# Reshaping a nanobody against a bacterial DUF4143 protein

The target is a bacterial DUF4143 domain-containing protein: MGGAFFEGWVVGETVKAFASLGRKADIYYWRSHDGLEVDLLIQIGTKIHPVEIKLTATPTPHHLKPLNSFRKLAGKDAAEKGLLVCRVKEMKPLPENNLALPWHEFPKWLRGELEKA

The starting binder is a nanobody (VHH): EVQLLESGGGLVQAGDSLRLSCAASGRTSSIEIVGWFRQAPGKEREFVAAIYWSDGSTYYADSVKGRFTISRDNAKNTVYLQMNSLKPEDTAIYYCAATDDYFRYPIPLASIFKYWGQGTQVTVSS

This is the structural model for those sequences.
């Protein structure tokens, strides 16, 4: 099951959330030339939200590097916060304006962002 | 490092065709995506078309679909934008852009492209 299933579930929930609004999901994938990857980019309104997806309960700075690098690349088009969907027990702030989000809370977070846009 | 040089711009009449060229030089083997953007006076740069280096897949803005064709000549490291049925609203400075980053689908935003040409003016009179 591992990470691939976990990522697939997050992507599936994203598609379902957009579909419930009658919309095609605006999702992308980014891999830098240097090998950094952001598994999921979600465009909500005028901003692109980078989402990393990890089967970890203990976020580390290495988990945040792709989020930070994408936000630097995209500048004003990037969302204010990078999102790490993971196995933390509750939502909490992470360094450099990132947010750890319990995986089971991801659908609620996404629908909230879509409503604000 | 990648350098891009556009050419082929000019003044044409509505309904005419024009072909833009973008010659790439430098570290061209690292290019993943080449795109065309345009900027009309007082507007932000907007996406026109993109082509993937690896498989030749193409993507177009809705406003140009069916009229513009992006293509590549691998031997010349050159990307073309064939613009048919030109309209006055196509008037803009056209920029060639490239990135060595991979995206599964091109995000139609200038900010994700790393290398830019200086632009070539296209003016379409009515």

The site centres on a target strand, Y28 to S32, with H33 in the loop that follows. Nearby target residues include I48 in another strand, L73 and A74 in a helix, and D77 in a loop. The nanobody meets this surface through CDR3, its third binding loop. Numbering is sequential along each chain and follows no antibody scheme.

All structures and binding outcomes here are computed, not measured. Each trial makes substitutions in the template, the best binder so far, and is compared with it.

## 1. S30→E

Is the S30→E variant predicted to bind the target more strongly?

Prediction: No, it appears comparable. Binder S30, in CDR1, only grazes target H33, and glutamate makes no lasting contact, so little seems to be at stake. The template keeps serine.

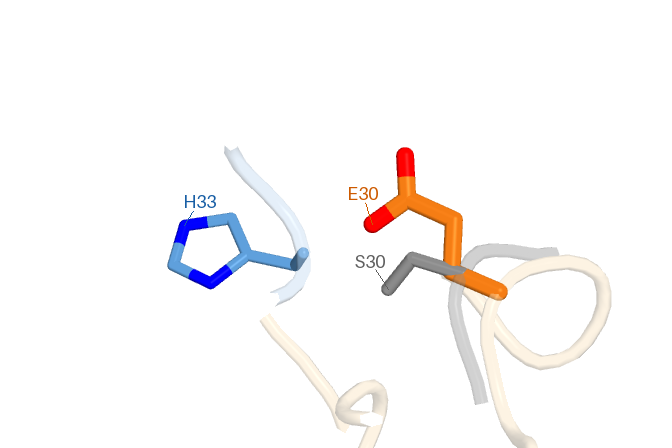
S30→E near target H33, with the old side chain gray, the new one orange and the target residue blue. These views use one predicted model apiece and draw its polar contacts as dashes; the description keeps to bonds found in a majority of the models.

## 2. S54→G/I107→T/I112→L

Does S54→G/I107→T/I112→L weaken or strengthen the modelled association?

Prediction: It weakens it, and the template stands. Binder S54, in CDR2, has no stable contact. In CDR3, I107 rests against target Y28 and I48, and I112 brushes target L73. Polar threonine may suit that nonpolar patch poorly, but the variant cannot be placed reliably and no single substitution can be blamed.

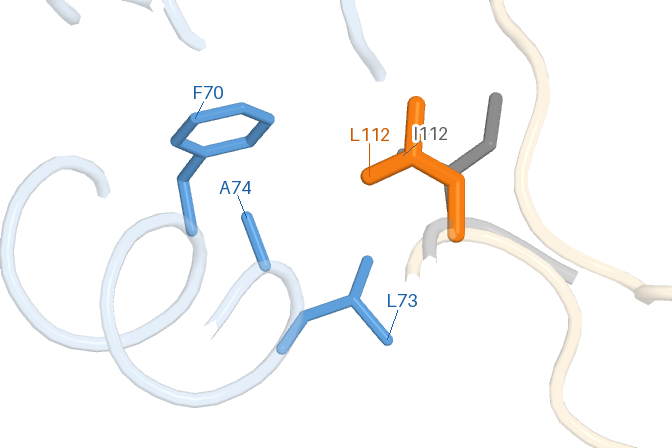
I112→L beside target F70, L73 and A74.

## 3. D100→Y/D101→N/R104→Y

Is predicted binding enhanced by D100→Y/D101→N/R104→Y?

Prediction: No, it is greatly diminished. Binder D100 lies against target H33, D101 hydrogen-bonds to target W30 and the H33 backbone, and R104 pairs its backbone with that of target Y29. Replacing these charged residues together may disturb that network, though the variant's placement is uncertain. None of the substitutions is kept.

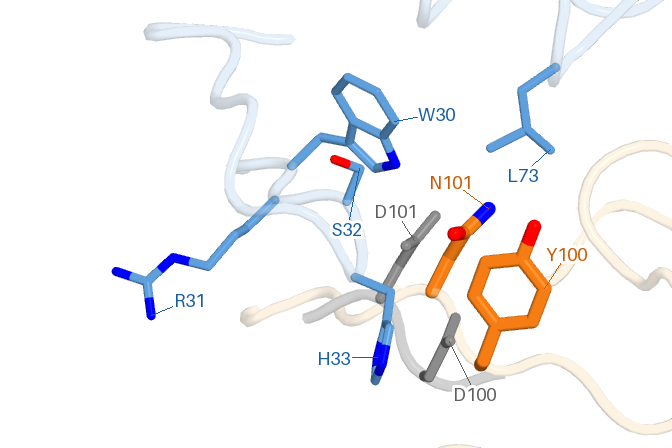
D101→N and D100→Y with target W30, R31, S32 and H33.

## 4. F103→G

Is F103→G expected to be an upgrade over the template for binding?

Prediction: No, it is a large downgrade. Binder F103 sets its ring against target W30. Glycine removes the ring and loosens the backbone, either of which could matter, but there is no dependable modelled arrangement to inspect.

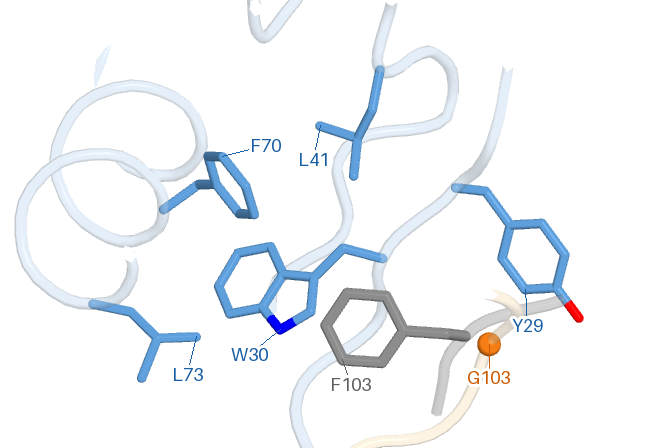
F103→G among target W30, L41, F70 and L73.

## 5. F103→M

Does F103→M make the nanobody a weaker binder?

Prediction: Yes, it is expected to be much weaker. Methionine is hydrophobic, but flexible and without a flat face. Its contacts are uncertain, yet the result suggests that the space beside target W30 needs phenylalanine's shape as well as its greasiness. F103 stays.

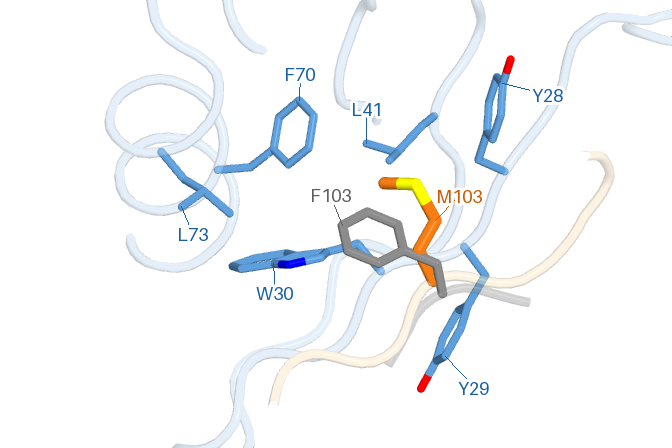
F103→M with target Y28, W30, L41, F70 and L73.

## 6. I112→A

What is the computed binding outcome of I112→A?

Prediction: A large reduction. Binder I112 only skims target L73, which does not explain such a loss, and the variant has no reliable placement. Isoleucine, which is retained, may help support the shape of CDR3.

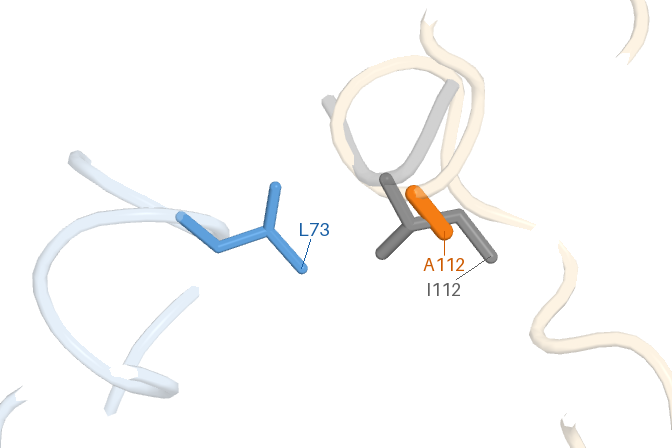
I112→A next to target L73.

## 7. D101→L/I107→M/I112→V

Is the D101→L/I107→M/I112→V variant predicted to bind more strongly?

Prediction: No, it appears to bind far more weakly. Leucine's side chain cannot reproduce the hydrogen bonds of binder D101 to target W30 and H33. The isoleucines near target Y28, I48 and L73 also change, so the cause is unresolved, as is the new geometry. The template stands.

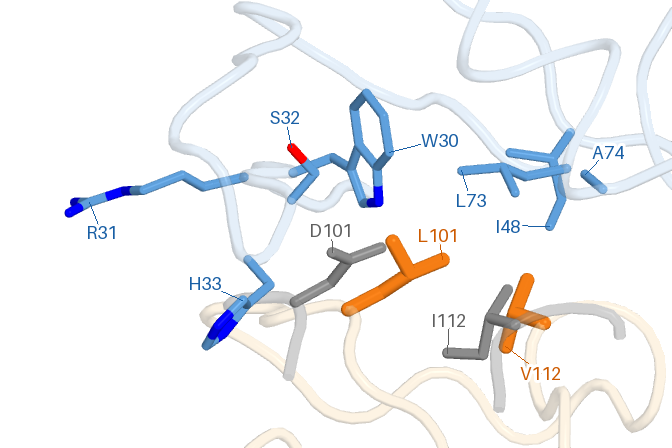
D101→L and I112→V with target W30, S32, H33, I48 and L73.

## 8. I112→Y

Does I112→Y weaken or strengthen the modelled association?

Prediction: It weakens it sharply, and is not kept. No trustworthy arrangement shows what becomes of the light contact with target L73. Since small alanine and bulky tyrosine both fare badly, binder position 112 probably needs a particular size and shape.

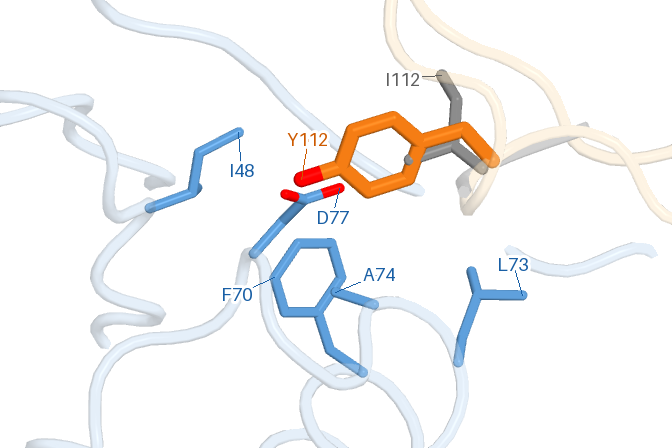
I112→Y among target I48, F70, L73, A74 and D77.

## 9. Y102→R/F103→Y/S111→I

Is predicted binding enhanced by Y102→R/F103→Y/S111→I?

Prediction: No, it is severely diminished. Binder Y102 lies along target Y29 and R31, F103 meets target W30, and S111 hydrogen-bonds to target D77. Arginine could repel target R31, tyrosine adds a hydroxyl near nonpolar residues, and isoleucine lacks serine's hydroxyl. Any of these might contribute, but the new contacts are unknown. The starting design remains the template.

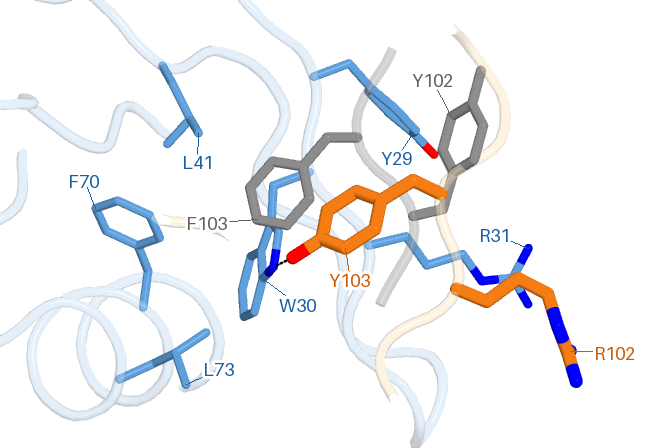
F103→Y and Y102→R with target Y29, W30, R31 and F70.

## 10. Y105→G

Is Y105→G expected to be an upgrade over the template for binding?

Prediction: Yes, it is an upgrade, and becomes the template. Binder Y105 leans on target Y28, whereas glycine hardly reaches it, and binder I107 also loses contact with target I48. Lost contacts do not explain a gain. Perhaps glycine lets the loop settle with less strain.

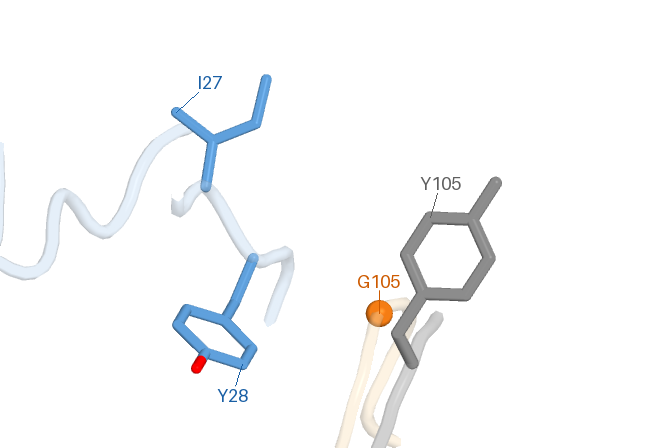
Y105→G beside target I27 and Y28.

## 11. Y102→S

Does Y102→S make the nanobody a weaker binder?

Prediction: Yes, it is expected to be weaker. Serine preserves the backbone hydrogen bond with target R31 but loses the ring's packing against target Y29 and R31. Backbone pairing thus seems to be only part of this position's contribution, and Y102 stays.

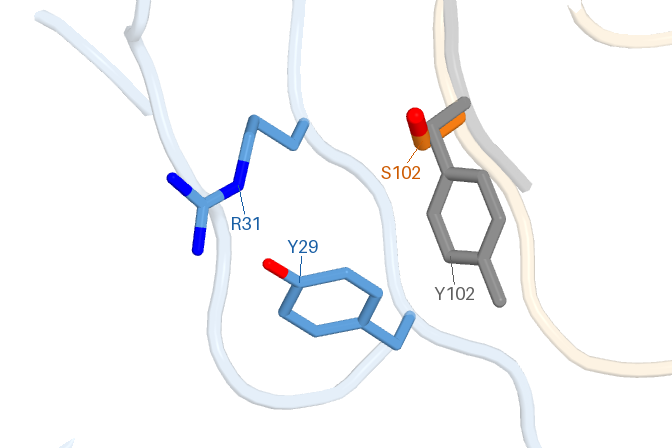
Y102→S with target Y29 and R31.

## 12. R27→Q

What is the computed binding outcome of R27→Q?

Prediction: No meaningful shift. Neither arginine nor glutamine at this CDR1 position holds a contact with the target, so the charge appears unimportant to the interface. The template is unchanged.

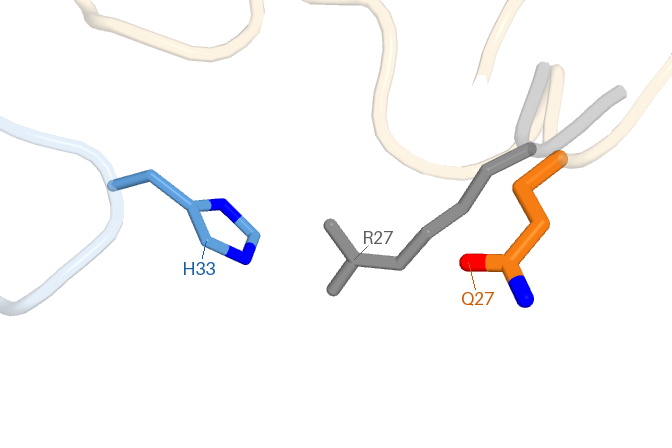
R27→Q shown with target H33.

## 13. P106→L

Is the P106→L variant predicted to bind more strongly?

Prediction: Yes, it appears to bind far more strongly, and is carried forward. Binder P106 sits against target Y28, while leucine only grazes it in this model, so the contacts do not account for the gain. Removing proline's backbone constraint while keeping a nonpolar side chain may help CDR3 fit.

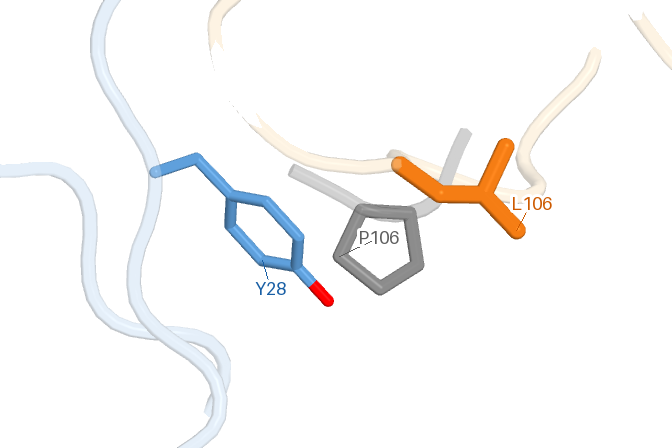
P106→L next to target Y28.

## 14. K114→S

Does K114→S weaken or strengthen the modelled association?

Prediction: It weakens it, and is set aside. In this template, binder K114 hydrogen-bonds to target H33. Short serine makes no lasting contact, and a new hydrogen bond from binder D101 to target H33 apparently does not compensate for the change.

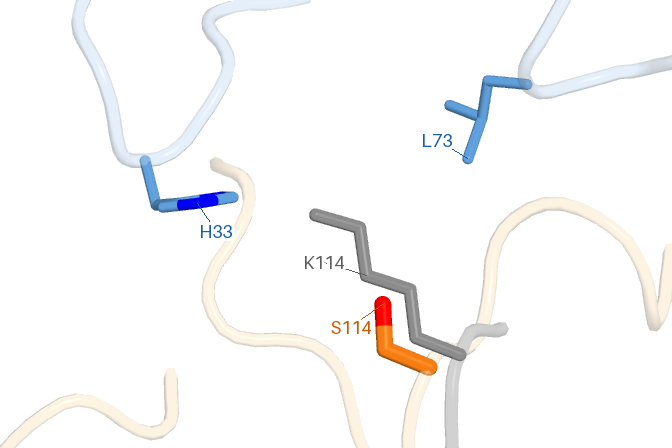
K114→S with target H33 and L73.

## 15. R104→N/P108→E/K114→Q

Is predicted binding enhanced by R104→N/P108→E/K114→Q?

Prediction: Yes, it is enhanced, and all three enter the template. Binder N104 keeps arginine's packing and backbone pairing with target Y29, adding a hydrogen bond to that backbone and contact with target Y28. Binder position 108 stays clear of the target, and Q114 gives up the bond to target H33, so that bond is not essential here.

Elsewhere, binder I107 leaves target Y28, while binder F103 now nestles against target L41, F70 and L73. Closer strand contact and fuller burial of the ring could explain the gain, but no one substitution can be credited.

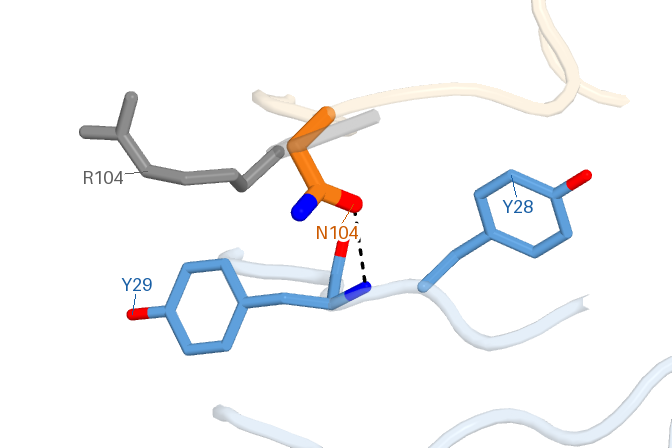
R104→N alongside target Y28 and Y29.

## 16. S111→G

Is S111→G expected to be an upgrade over the template for binding?

Prediction: No, it is a downgrade. Binder S111 rests on target A74 and hydrogen-bonds to target D77, whereas glycine merely brushes target L73. A small hydroxyl-bearing side chain seems well suited to the nearby carboxylate, and serine stays.

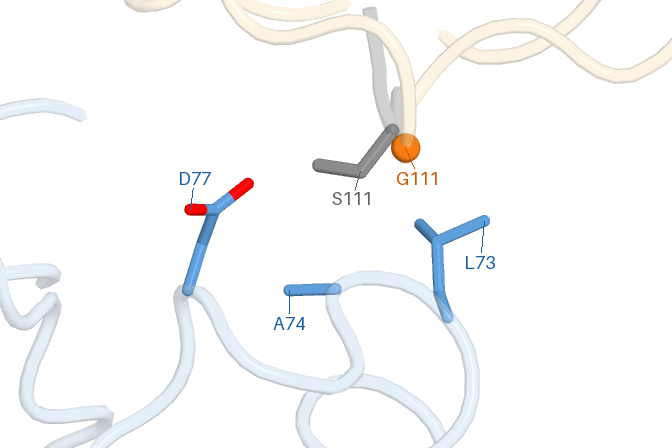
S111→G with target L73, A74 and D77.

## 17. L106→Y

Does L106→Y make the nanobody a weaker binder?

Prediction: Yes, it is expected to be much weaker, so leucine stays. Binder L106 by now lies against target Y28 and I48. Tyrosine keeps these contacts, reaches target L41 and Q43, and hydrogen-bonds to the backbone of target D26. The added contacts do not explain the loss, though accommodating the larger ring may strain the loop.

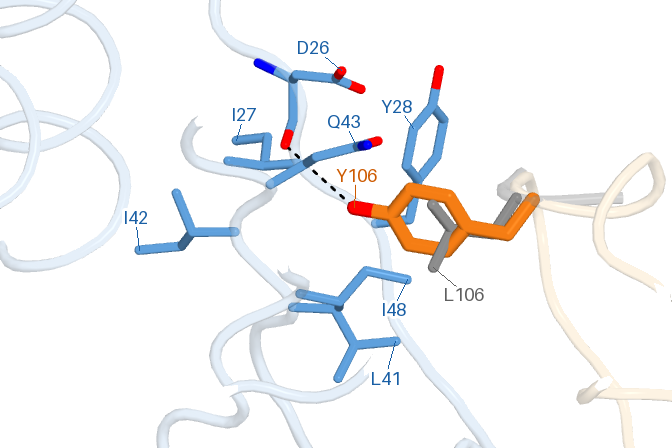
L106→Y among target D26, Y28, L41, Q43 and I48.

## What this target wants from a binder

The best design carries R104→N/Y105→G/P106→L/P108→E/K114→Q. It is predicted to bind far better than the starting nanobody, and its interface is modelled with confidence.

Its sequence is: EVQLLESGGGLVQAGDSLRLSCAASGRTSSIEIVGWFRQAPGKEREFVAAIYWSDGSTYYADSVKGRFTISRDNAKNTVYLQMNSLKPEDTAIYYCAATDDYFNGLIELASIFQYWGQGTQVTVSS

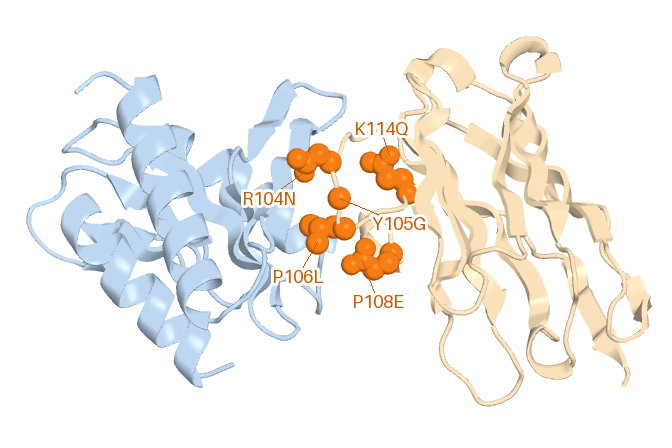
The final complex, with the target pale blue, the binder pale orange and the side chains that differ from the start as orange spheres.

The predictions favor a CDR3 that pairs its backbone with target Y29 and R31 through binder positions 104 and 102. Along this stretch they favor tyrosine at 102 and phenylalanine at 103, the latter tucked among target W30, L41, F70 and L73. Binder D100, D101 and N104 supply short polar side chains along the strand and adjoining loop, though these positions are tested only in combinations.

Further along the binder, the predictions favor glycine over tyrosine at 105, a medium-sized aliphatic residue at 106 facing target Y28 and I48, serine at 111 for target D77, and isoleucine at 112. Binder L109 contacts target I48 and D77 but is untested.

They argue against glycine or methionine at 103, proline or tyrosine at 106, alanine or tyrosine at 112, serine at 114, and trimming the side chains at 102 or 111. The CDR1 substitutions make little predicted difference, and extra contacts alone are no guarantee of better modelled binding.